# Reading a Binder Interface on an AbiEii/AbiGii Family Toxin

What does a binder meet on this target? Above all, a phenylalanine on a helix near the end of the chain, an oily ring among charged and polar neighbours. The target is a nucleotidyl transferase AbiEii/AbiGii toxin family protein from Candidatus Magasanikbacteria, perhaps one domain of it. Every structure and outcome below is a model's computed prediction: plausible, but not tested by experiment.

Target sequence: MLNKEKHNLTMGRIIKEIYNNKALAPLLGFKGGTCAYYFYGLPRFSVDLDFDLLKTDEITQKKVFEEVEKILITHGVIKDKIIKFFTIWFLLSYSKEDHNIKVEISTRRPEININEYYEFKELLGTPVLIPKQDYMFANKLVALVDRKNLVIRDVFDIHFFASQDWDIDKNIVELKTGKKFKEYLQDCIETIEDIKGNELLSGIGELIDEKQKLWVKNSLKKETIFQLRLRANVEE

Starting binder sequence: MTPIERLRIQARRVMRLIADDGVPVERGRREAKGLQLSVSRASQGFANDDEAEEALELVAIVSKALFAKERRVAAEEAARQ

Computed backbone of the complex, before any changes:
Amino acid sequence: MLNKEKHNLTMGRIIKEIYNNKALAPLLGFKGGTCAYYFYGLPRFSVDLDFDLLKTDEITQKKVFEEVEKILITHGVIKDKIIKFFTIWFLLSYSKEDHNIKVEISTRRPEININEYYEFKELLGTPVLIPKQDYMFANKLVALVDRKNLVIRDVFDIHFFASQDWDIDKNIVELKTGKKFKEYLQDCIETIEDIKGNELLSGIGELIDEKQKLWVKNSLKKETIFQLRLRANVEE
Amino acid sequence: MTPIERLRIQARRVMRLIADDGVPVERGRREAKGLQLSVSRASQGFANDDEAEEALELVAIVSKALFAKERRVAAEEAARQ
Repeated sequence: MLNKEKHNLTMGRIIKEIYNNKALAPLLGFKGGTCAYYFYGLPRFSVDLDFDLLKTDEITQKKVFEEVEKILITHGVIKDKIIKFFTIWFLLSYSKEDHNIKVEISTRRPEININEYYEFKELLGTPVLIPKQDYMFANKLVALVDRKNLVIRDVFDIHFFASQDWDIDKNIVELKTGKKFKEYLQDCIETIEDIKGNELLSGIGELIDEKQKLWVKNSLKKETIFQLRLRANVEE
Repeated sequence: MTPIERLRIQARRVMRLIADDGVPVERGRREAKGLQLSVSRASQGFANDDEAEEALELVAIVSKALFAKERRVAAEEAARQ
């Protein structure tokens, strides 16, 4: 059973140690659901640490791998670690229970000035480099259609971002997808429309409470589609 | 007053502001955004699917009018130069 308090404490310590490390802090942008949970009030728990590597040459990748490994081994046992073609990846076991922290660092070469889409925000006194809201929203939309497997967490997060009136970086969506923004929103709507009822709790059930589970099963799909249609209706 | 009744009133007011040549396009843009936000926030309170569809249509109509005004103002600005 996931112990959210211990998991959260361990993640927070790792993030602070990363951003107190002078070799890592300028090189990593903290992103994803856990970033949204800590900094933007995402109302579901999040269990992974996701980063962008801001300088992607092989020397930097090796240095980042080594420095992150040094931090992680102080928190438990690294069950797996690898530098893949587009990803630096770790699986940390911080307890004898079957709960782990996945640390994933994207090493994809950024197309342009990725630093312009990040800003510093404090986590308990430590400055952490995180994506601006409109960039995070744009990337979540790109991920929704781009993935081979449905990720209900992405739909949940998109609903939250839209309901919080976040802007979307339309240029990022168009650059990454090669489609006009309004057309891409329709692709997102169609992807969400195709979600089957038996899939609605997939991957999110342990991250939300029982009231939220009922809402996800009954309302998430319809409400997210409504929000995206609203956004599409204000586009030319 | 129901959510859709409030939105109809708001949409009519925004349409009048957009249509008024004495009102700057920037104010029309802010008021159209206000309608969009009002619809987003009301999305859980519609009595039925027809009201939800109407709310989406109200935003679409206002947005079309705003785009038309933006083009007109841009053309007038270009003509003065």

Where does the binder sit? The phenylalanine is the target's Phe226. In the starting model, the binder's helix 2, helix 3 and the loop between them surround it. Binder residues Val39, Ser43, Phe46, Ala52 and Leu56 all touch it. Nearby, the target offers Lys222 and Glu223 on one side, Gln227 and Leu230 in the middle, and the acidic pair Glu235 and Glu236 towards its end.

Each candidate below is one edit to the best design so far, which at first is the starting binder.

## From the target's acidic end to its Asn233

Could Phe67→Leu, on the binder's helix 3, boost binding to the target?

Result: No, it is predicted to reduce binding, so the starting binder remains the best design so far. Phe67 packs against the target's Glu235 and Glu236, while Leu67 reaches only Glu236. The smaller side chain covers less, though that alone may not explain the drop.

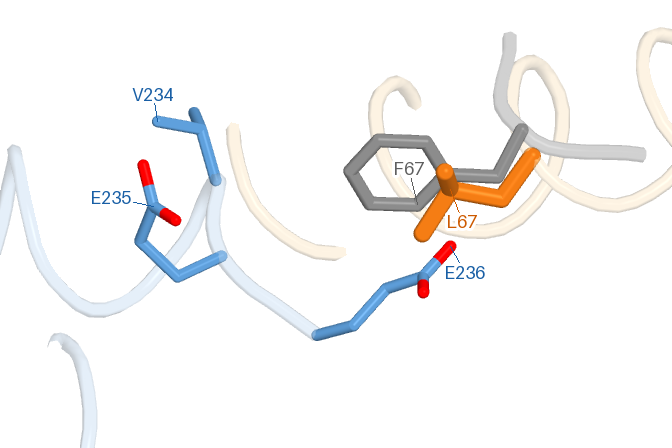
Close-up of Phe67→Leu, with the old side chain in gray, the new one in orange and the target's Val234, Glu235 and Glu236 in blue. In every panel, a dashed line is a polar contact in that particular model; some don't hold up in repeat predictions, and the text doesn't count them.

Where does the Ser40→Ala candidate, on helix 2, land relative to the best design so far?

Result: Far below it, by prediction, and the edit is dropped. Ser40 makes two kinds of hydrogen bond to the target's Gln227, one from its backbone and one from its side chain. Ala40 keeps only the backbone bond. Alanine has no polar group to offer, which probably contributes to the loss.

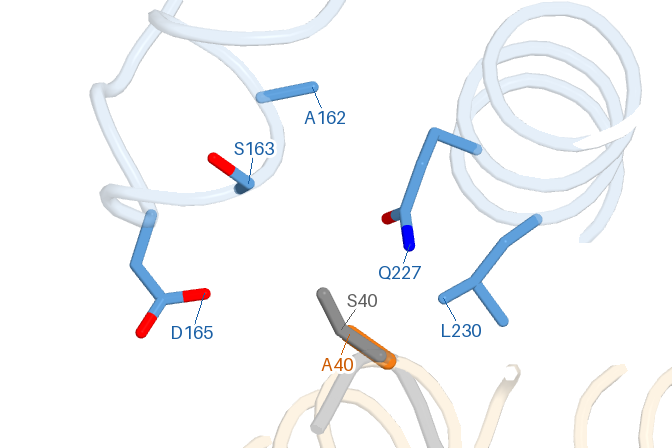
Close-up of Ser40→Ala, with the target's Ala162, Ser163, Asp165, Gln227 and Leu230.

What consequence does Ala60→Lys, on helix 3, have for binding?

Result: Binding is predicted to become stronger, and Lys60 is carried forward in the new best design so far. Both side chains pack on the target's Asn233. Lysine is longer and may cover it better, but the listed contact is the same, so the reason stays uncertain.

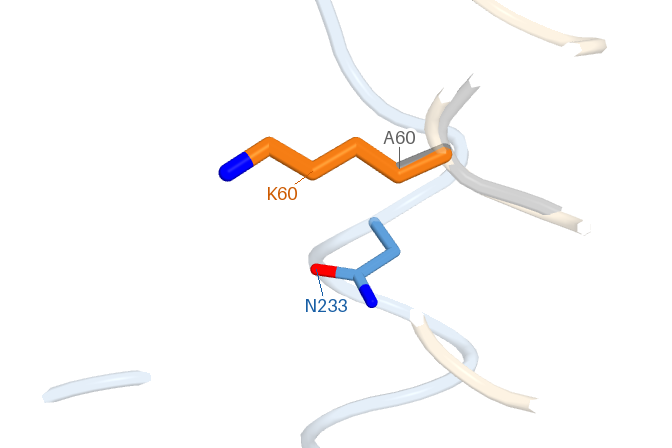
Close-up of Ala60→Lys, with the target's Asn233.

## The loop corner by Trp215 and Glu223

Would the Ser43→Asp candidate, at the end of helix 2, bind the target less well than the best design so far?

Result: No, it is expected to bind about as well, and the edit is not kept. Ser43 hydrogen-bonds to the target's Glu223 and Gln227 and packs on Phe226. Asp43 keeps the packing but sets a negative charge near negative Glu223. Elsewhere, the binder's Gln44 trades a hydrogen bond to Trp215 for one to Glu223, and its Asp49 gains a salt bridge with Lys222. These gains and losses may roughly cancel.

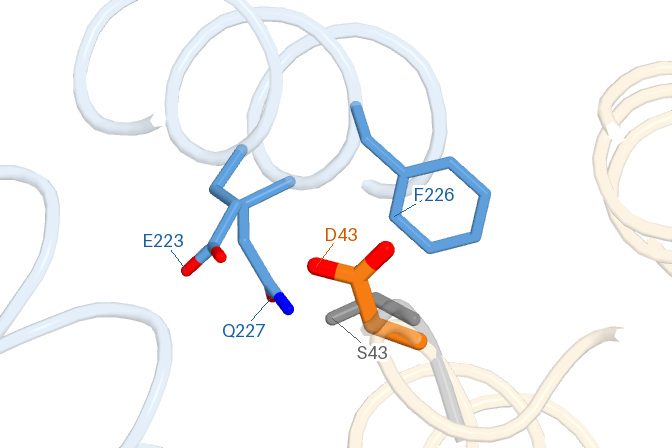
Close-up of Ser43→Asp, with the target's Glu223, Phe226 and Gln227.

What does Gln44→Glu, in the loop, do to the interaction with the target?

Result: It tightens the predicted interaction by a large margin, and Glu44 joins Lys60 in the best design so far. Gln44 hydrogen-bonds to the target's Trp215 and packs on Trp215 and Glu223. Glu44 keeps the hydrogen bond and the Glu223 packing, yet brings like charge close to Glu223. The contacts do not explain so large a gain.

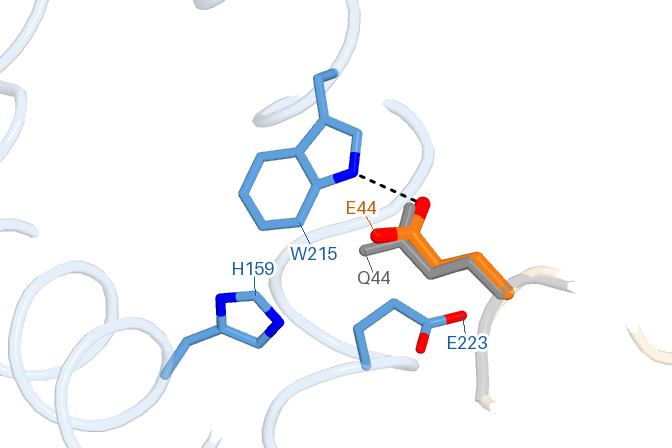
Close-up of Gln44→Glu, with the target's His159, Trp215 and Glu223.

## The outer stretch of helix 3

Relative to the best design so far, is the Arg71→Phe candidate a tighter or a looser binder?

Result: Looser, by prediction, so Arg71 stays. Arg71 forms a salt bridge with the target's Glu236, whereas Phe71 has no lasting contact. The binder's Phe67 also loses its packing on Val234 and Glu235, while Ser63 picks up Val234. An uncharged ring cannot replace arginine's pairing with an acid, a likely part of the loss.

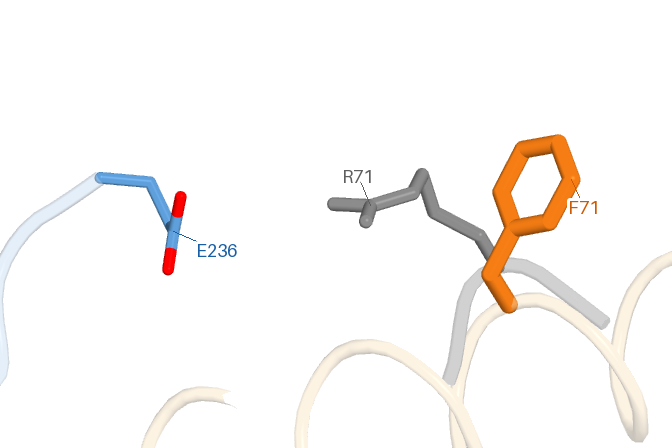
Close-up of Arg71→Phe, with the target's Glu236.

Could Lys60→Arg boost binding to the target?

Result: No, binding is predicted to stay level, and Lys60 remains. Either side chain packs on the target's Asn233. Both are long and positively charged, which may be why the model hardly separates them.

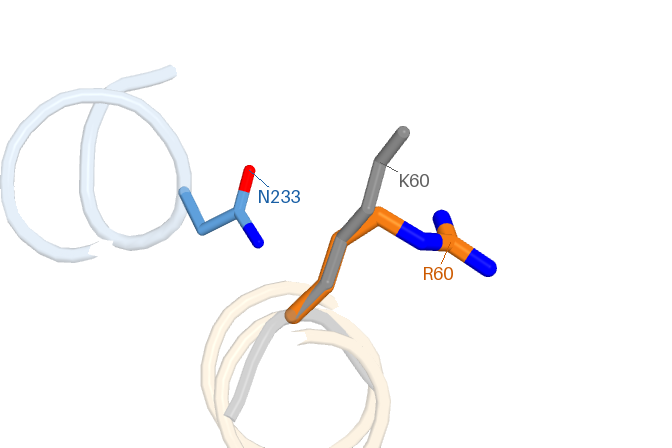
Close-up of Lys60→Arg, with the target's Asn233.

## Helix 3 across Phe226 and the target's end

Where does the Leu56→Glu candidate land relative to the best design so far?

Result: Far below it, in the model's estimate, and Leu56 is retained. Leu56 packs on the target's Phe226, Arg229 and Leu230, and its backbone hydrogen-bonds to Asn233. With Glu56, the model cannot settle on a reliable placement for the binder, so no new contacts can be read. A charged side chain probably suits oily Phe226 and Leu230 poorly.

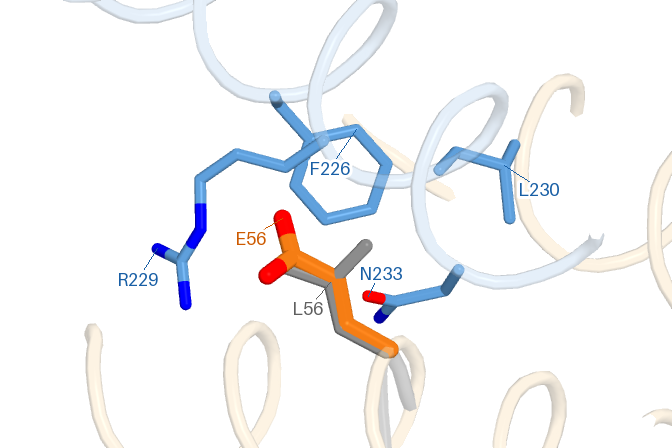
Close-up of Leu56→Glu, laid onto the earlier design's pose, with the target's Phe226, Arg229, Leu230 and Asn233.

What consequence does Phe67→Asn have for binding?

Result: Binding is predicted to become much weaker, and Phe67 stays. In the best design so far, Phe67 packs on the target's Val234, Glu235 and Glu236. Asn67 keeps only Glu236, adding a hydrogen bond to it. The binder's Ser63 gains packing on Val234 and a hydrogen bond to its backbone. This mixed exchange does not account for the size of the drop.

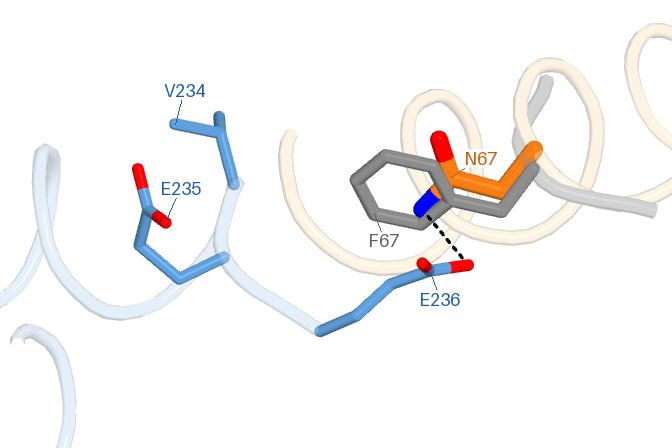
Close-up of Phe67→Asn, with the target's Val234, Glu235 and Glu236.

Would the Asp49→Ser candidate, at the loop end of helix 3, bind the target less well?

Result: No, about as well, according to the prediction, and Asp49 is left in place. Asp49 makes only marginal contact with the target's Lys222, and Ser49 makes none that lasts. With so little contact at stake, a level outcome is unsurprising.

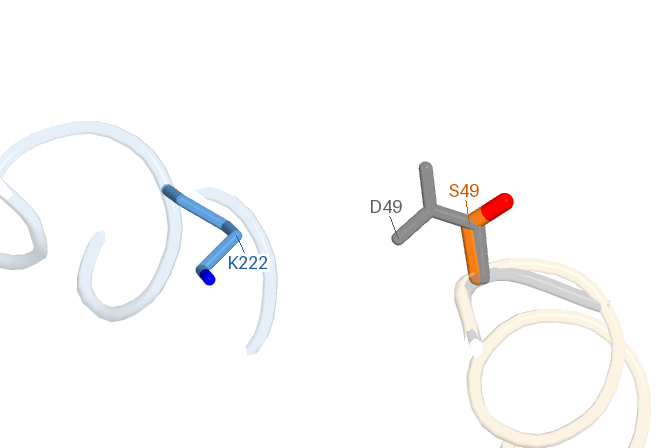
Close-up of Asp49→Ser, with the target's Lys222.

What does Leu56→Phe do to the interaction with the target?

Result: It loosens the predicted interaction severely, and Leu56 stays again. The model finds no dependable placement here either, so the contacts Leu56 makes with Phe226, Arg229, Leu230 and Asn233 have no readable replacement. Phenylalanine is still oily but bulkier, so size may be the difficulty.

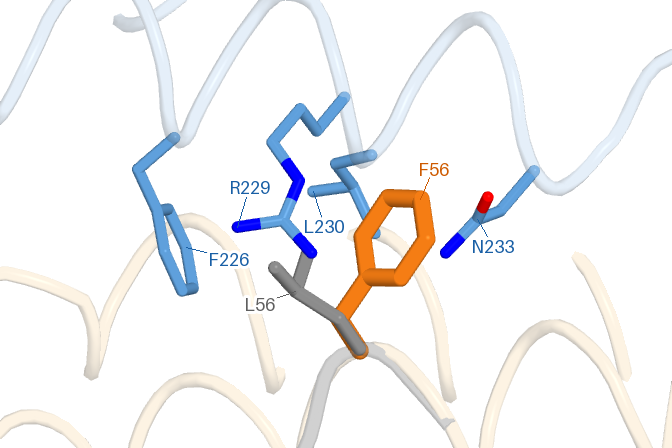
Close-up of Leu56→Phe, laid onto the earlier design's pose, with the target's Phe226, Arg229, Leu230 and Asn233.

## Helix 2 over Leu230 and Val234

Relative to the best design so far, is the Gln36→Met candidate a tighter or a looser binder?

Result: Much looser, by prediction, and Gln36 is kept. Gln36 packs on the target's Leu230 and Val234. Met36 appears in a different pose, packed on Ala25, Pro26, Phe120 and Leu129 instead. The comparison is thus between two binding positions, and the contacts do not show why the binder moves.

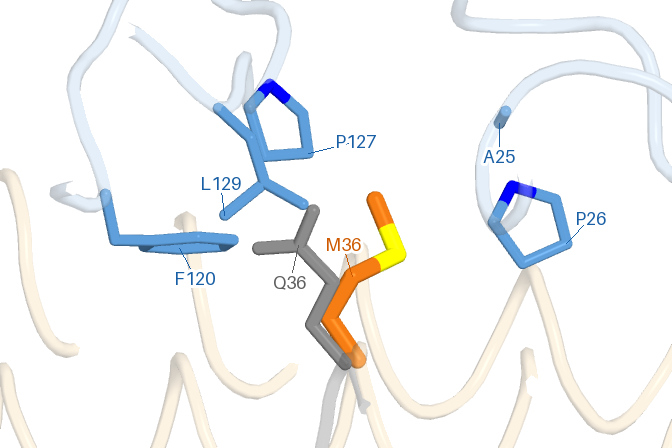
Close-up of Gln36→Met, with the old binder laid onto the new pose and the target's Ala25, Pro26, Phe120, Pro127 and Leu129.

## Helix 3, from the acidic end back to Lys222

Could Leu56→Ile boost binding to the target?

Result: No, the model expects it to weaken binding, and Leu56 holds its place. Ile56 still packs on the target's Phe226 and Arg229 and now on Asn233, but it loses Leu230 and the backbone hydrogen bond to Asn233. Isoleucine is as oily and as large as leucine, so its different shape may matter.

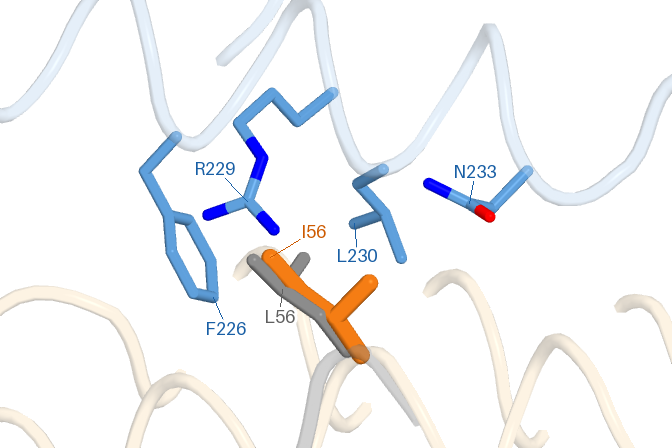
Close-up of Leu56→Ile, with the target's Phe226, Arg229, Leu230 and Asn233.

Where does the Phe67→Met candidate land relative to the best design so far?

Result: Below it, by prediction, so Phe67 remains. Met67 packs on the target's Glu236 but no longer on Val234 or Glu235, while the binder's Ser63 gains Val234. The aromatic ring is gone, though the contacts alone do not settle the cause.

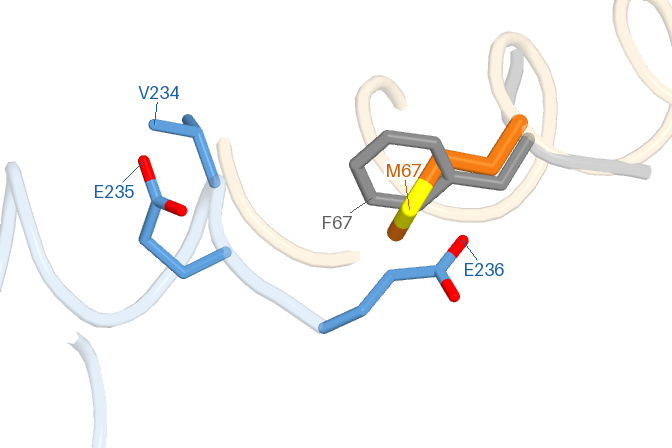
Close-up of Phe67→Met, with the target's Val234, Glu235 and Glu236.

What consequence does Ala52→Arg have for binding?

Result: Binding is predicted to become stronger, and Arg52 joins Lys60 and Glu44 in the best design so far. Ala52 only packs on the target's Phe226. Arg52 keeps that contact, packs on Lys222, hydrogen-bonds to its backbone and forms a salt bridge with Glu223. Attraction to Glu223 probably outweighs the like charge of nearby Lys222.

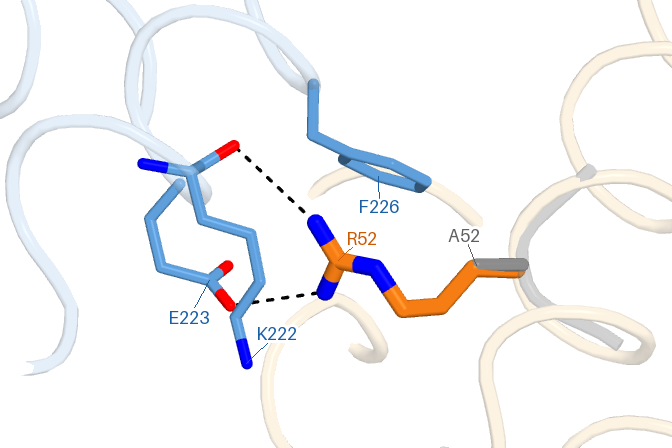
Close-up of Ala52→Arg, with the target's Lys222, Glu223 and Phe226.

## Both helices around the site

Would the Val39→Thr candidate, on helix 2, bind the target less well?

Result: No, it is expected to bind about as well, and Val39 stays. Both side chains pack on the target's Phe226 and Leu230, and the binder's Ser43 gains a hydrogen bond to Gln227. The two residues are similar in size, which may preserve the fit.

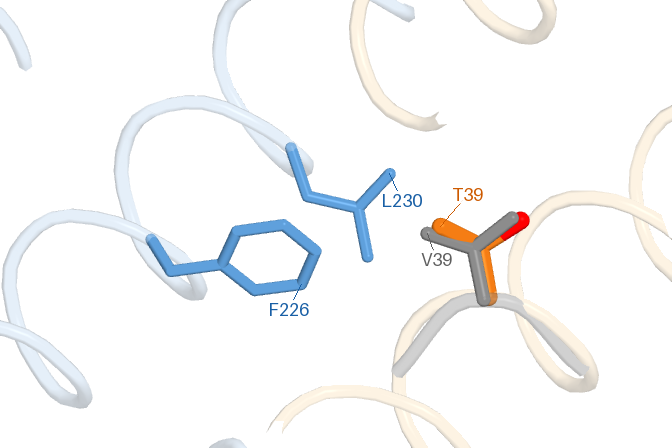
Close-up of Val39→Thr, with the target's Phe226 and Leu230.

What does Phe67→Gly do to the interaction with the target?

Result: Nothing notable; the predicted interaction holds, and Phe67 is kept. Gly67 retains only a faint contact with the target's Glu236, while the binder's Ser63 gains Val234. Losing nearly all of Phe67's packing costs little here, so lost contact cannot by itself explain the poorer predictions for Leu, Asn and Met.

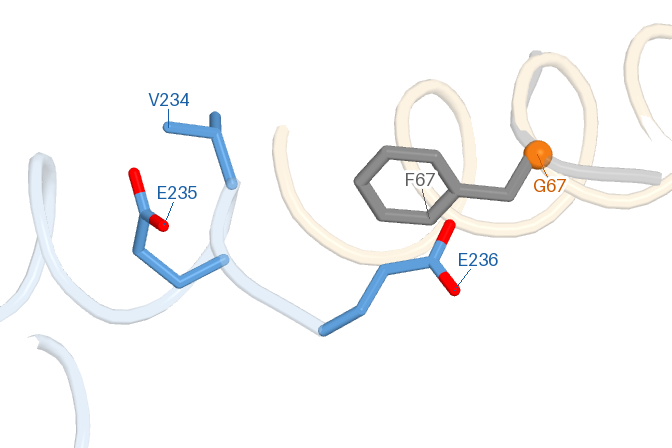
Close-up of Phe67→Gly, with the target's Val234, Glu235 and Glu236.

Relative to the best design so far, is the Arg52→Lys candidate a tighter or a looser binder?

Result: Neither; predicted affinity is about the same, and Arg52 stays. Lys52 keeps the salt bridge with the target's Glu223 and the packing on Phe226, but loses the contacts with Lys222. The shared positive charge may be what matters most.

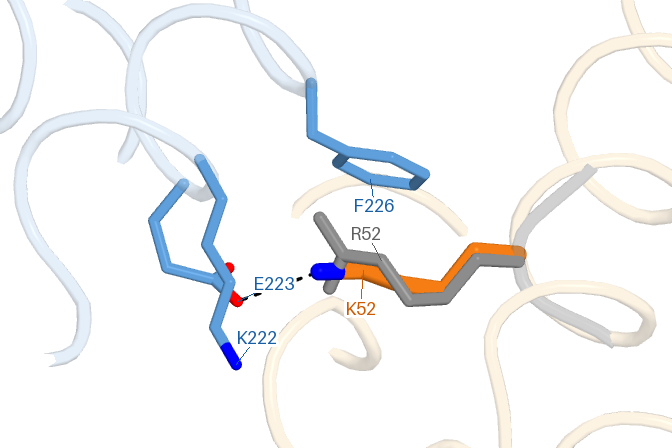
Close-up of Arg52→Lys, with the target's Lys222, Glu223 and Phe226.

## The whole interface

Which design finishes as the best? It is the one carrying Ala60→Lys, Gln44→Glu and Ala52→Arg, predicted to bind far better than the starting binder.

Final binder sequence: MTPIERLRIQARRVMRLIADDGVPVERGRREAKGLQLSVSRASEGFANDDEREEALELVKIVSKALFAKERRVAAEEAARQ

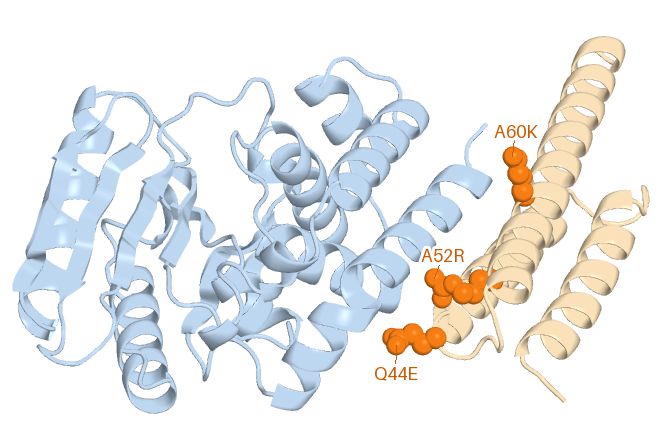
The whole final complex, with the target in pale blue, the binder in pale orange and the side chains that differ from the start as orange spheres.

What does this target want from a binder? The predictions favor leucine at position 56, against Phe226, Arg229 and Leu230; glutamate, phenylalanine and isoleucine all fare worse there. They favor serine at 40, whose side chain bonds to Gln227, and glutamine at 36, since methionine shifts the pose.

Where does charge help? A positive side chain is favored at 52, facing Glu223, and at 60, beside Asn233; arginine and lysine score alike at both. Arginine at 71 suits Glu236 better than phenylalanine does. Glutamate at 44 is strongly favored, though its contacts do not say why.

Where is there freedom, and what is best avoided? Single edits at 39, 43 and 49 change little in the predictions. Position 67 is puzzling: phenylalanine and glycine come out level, while leucine, methionine and especially asparagine do worse. The clearest cautions are to keep charge or extra bulk away from position 56, and to preserve the side-chain hydrogen bond at 40.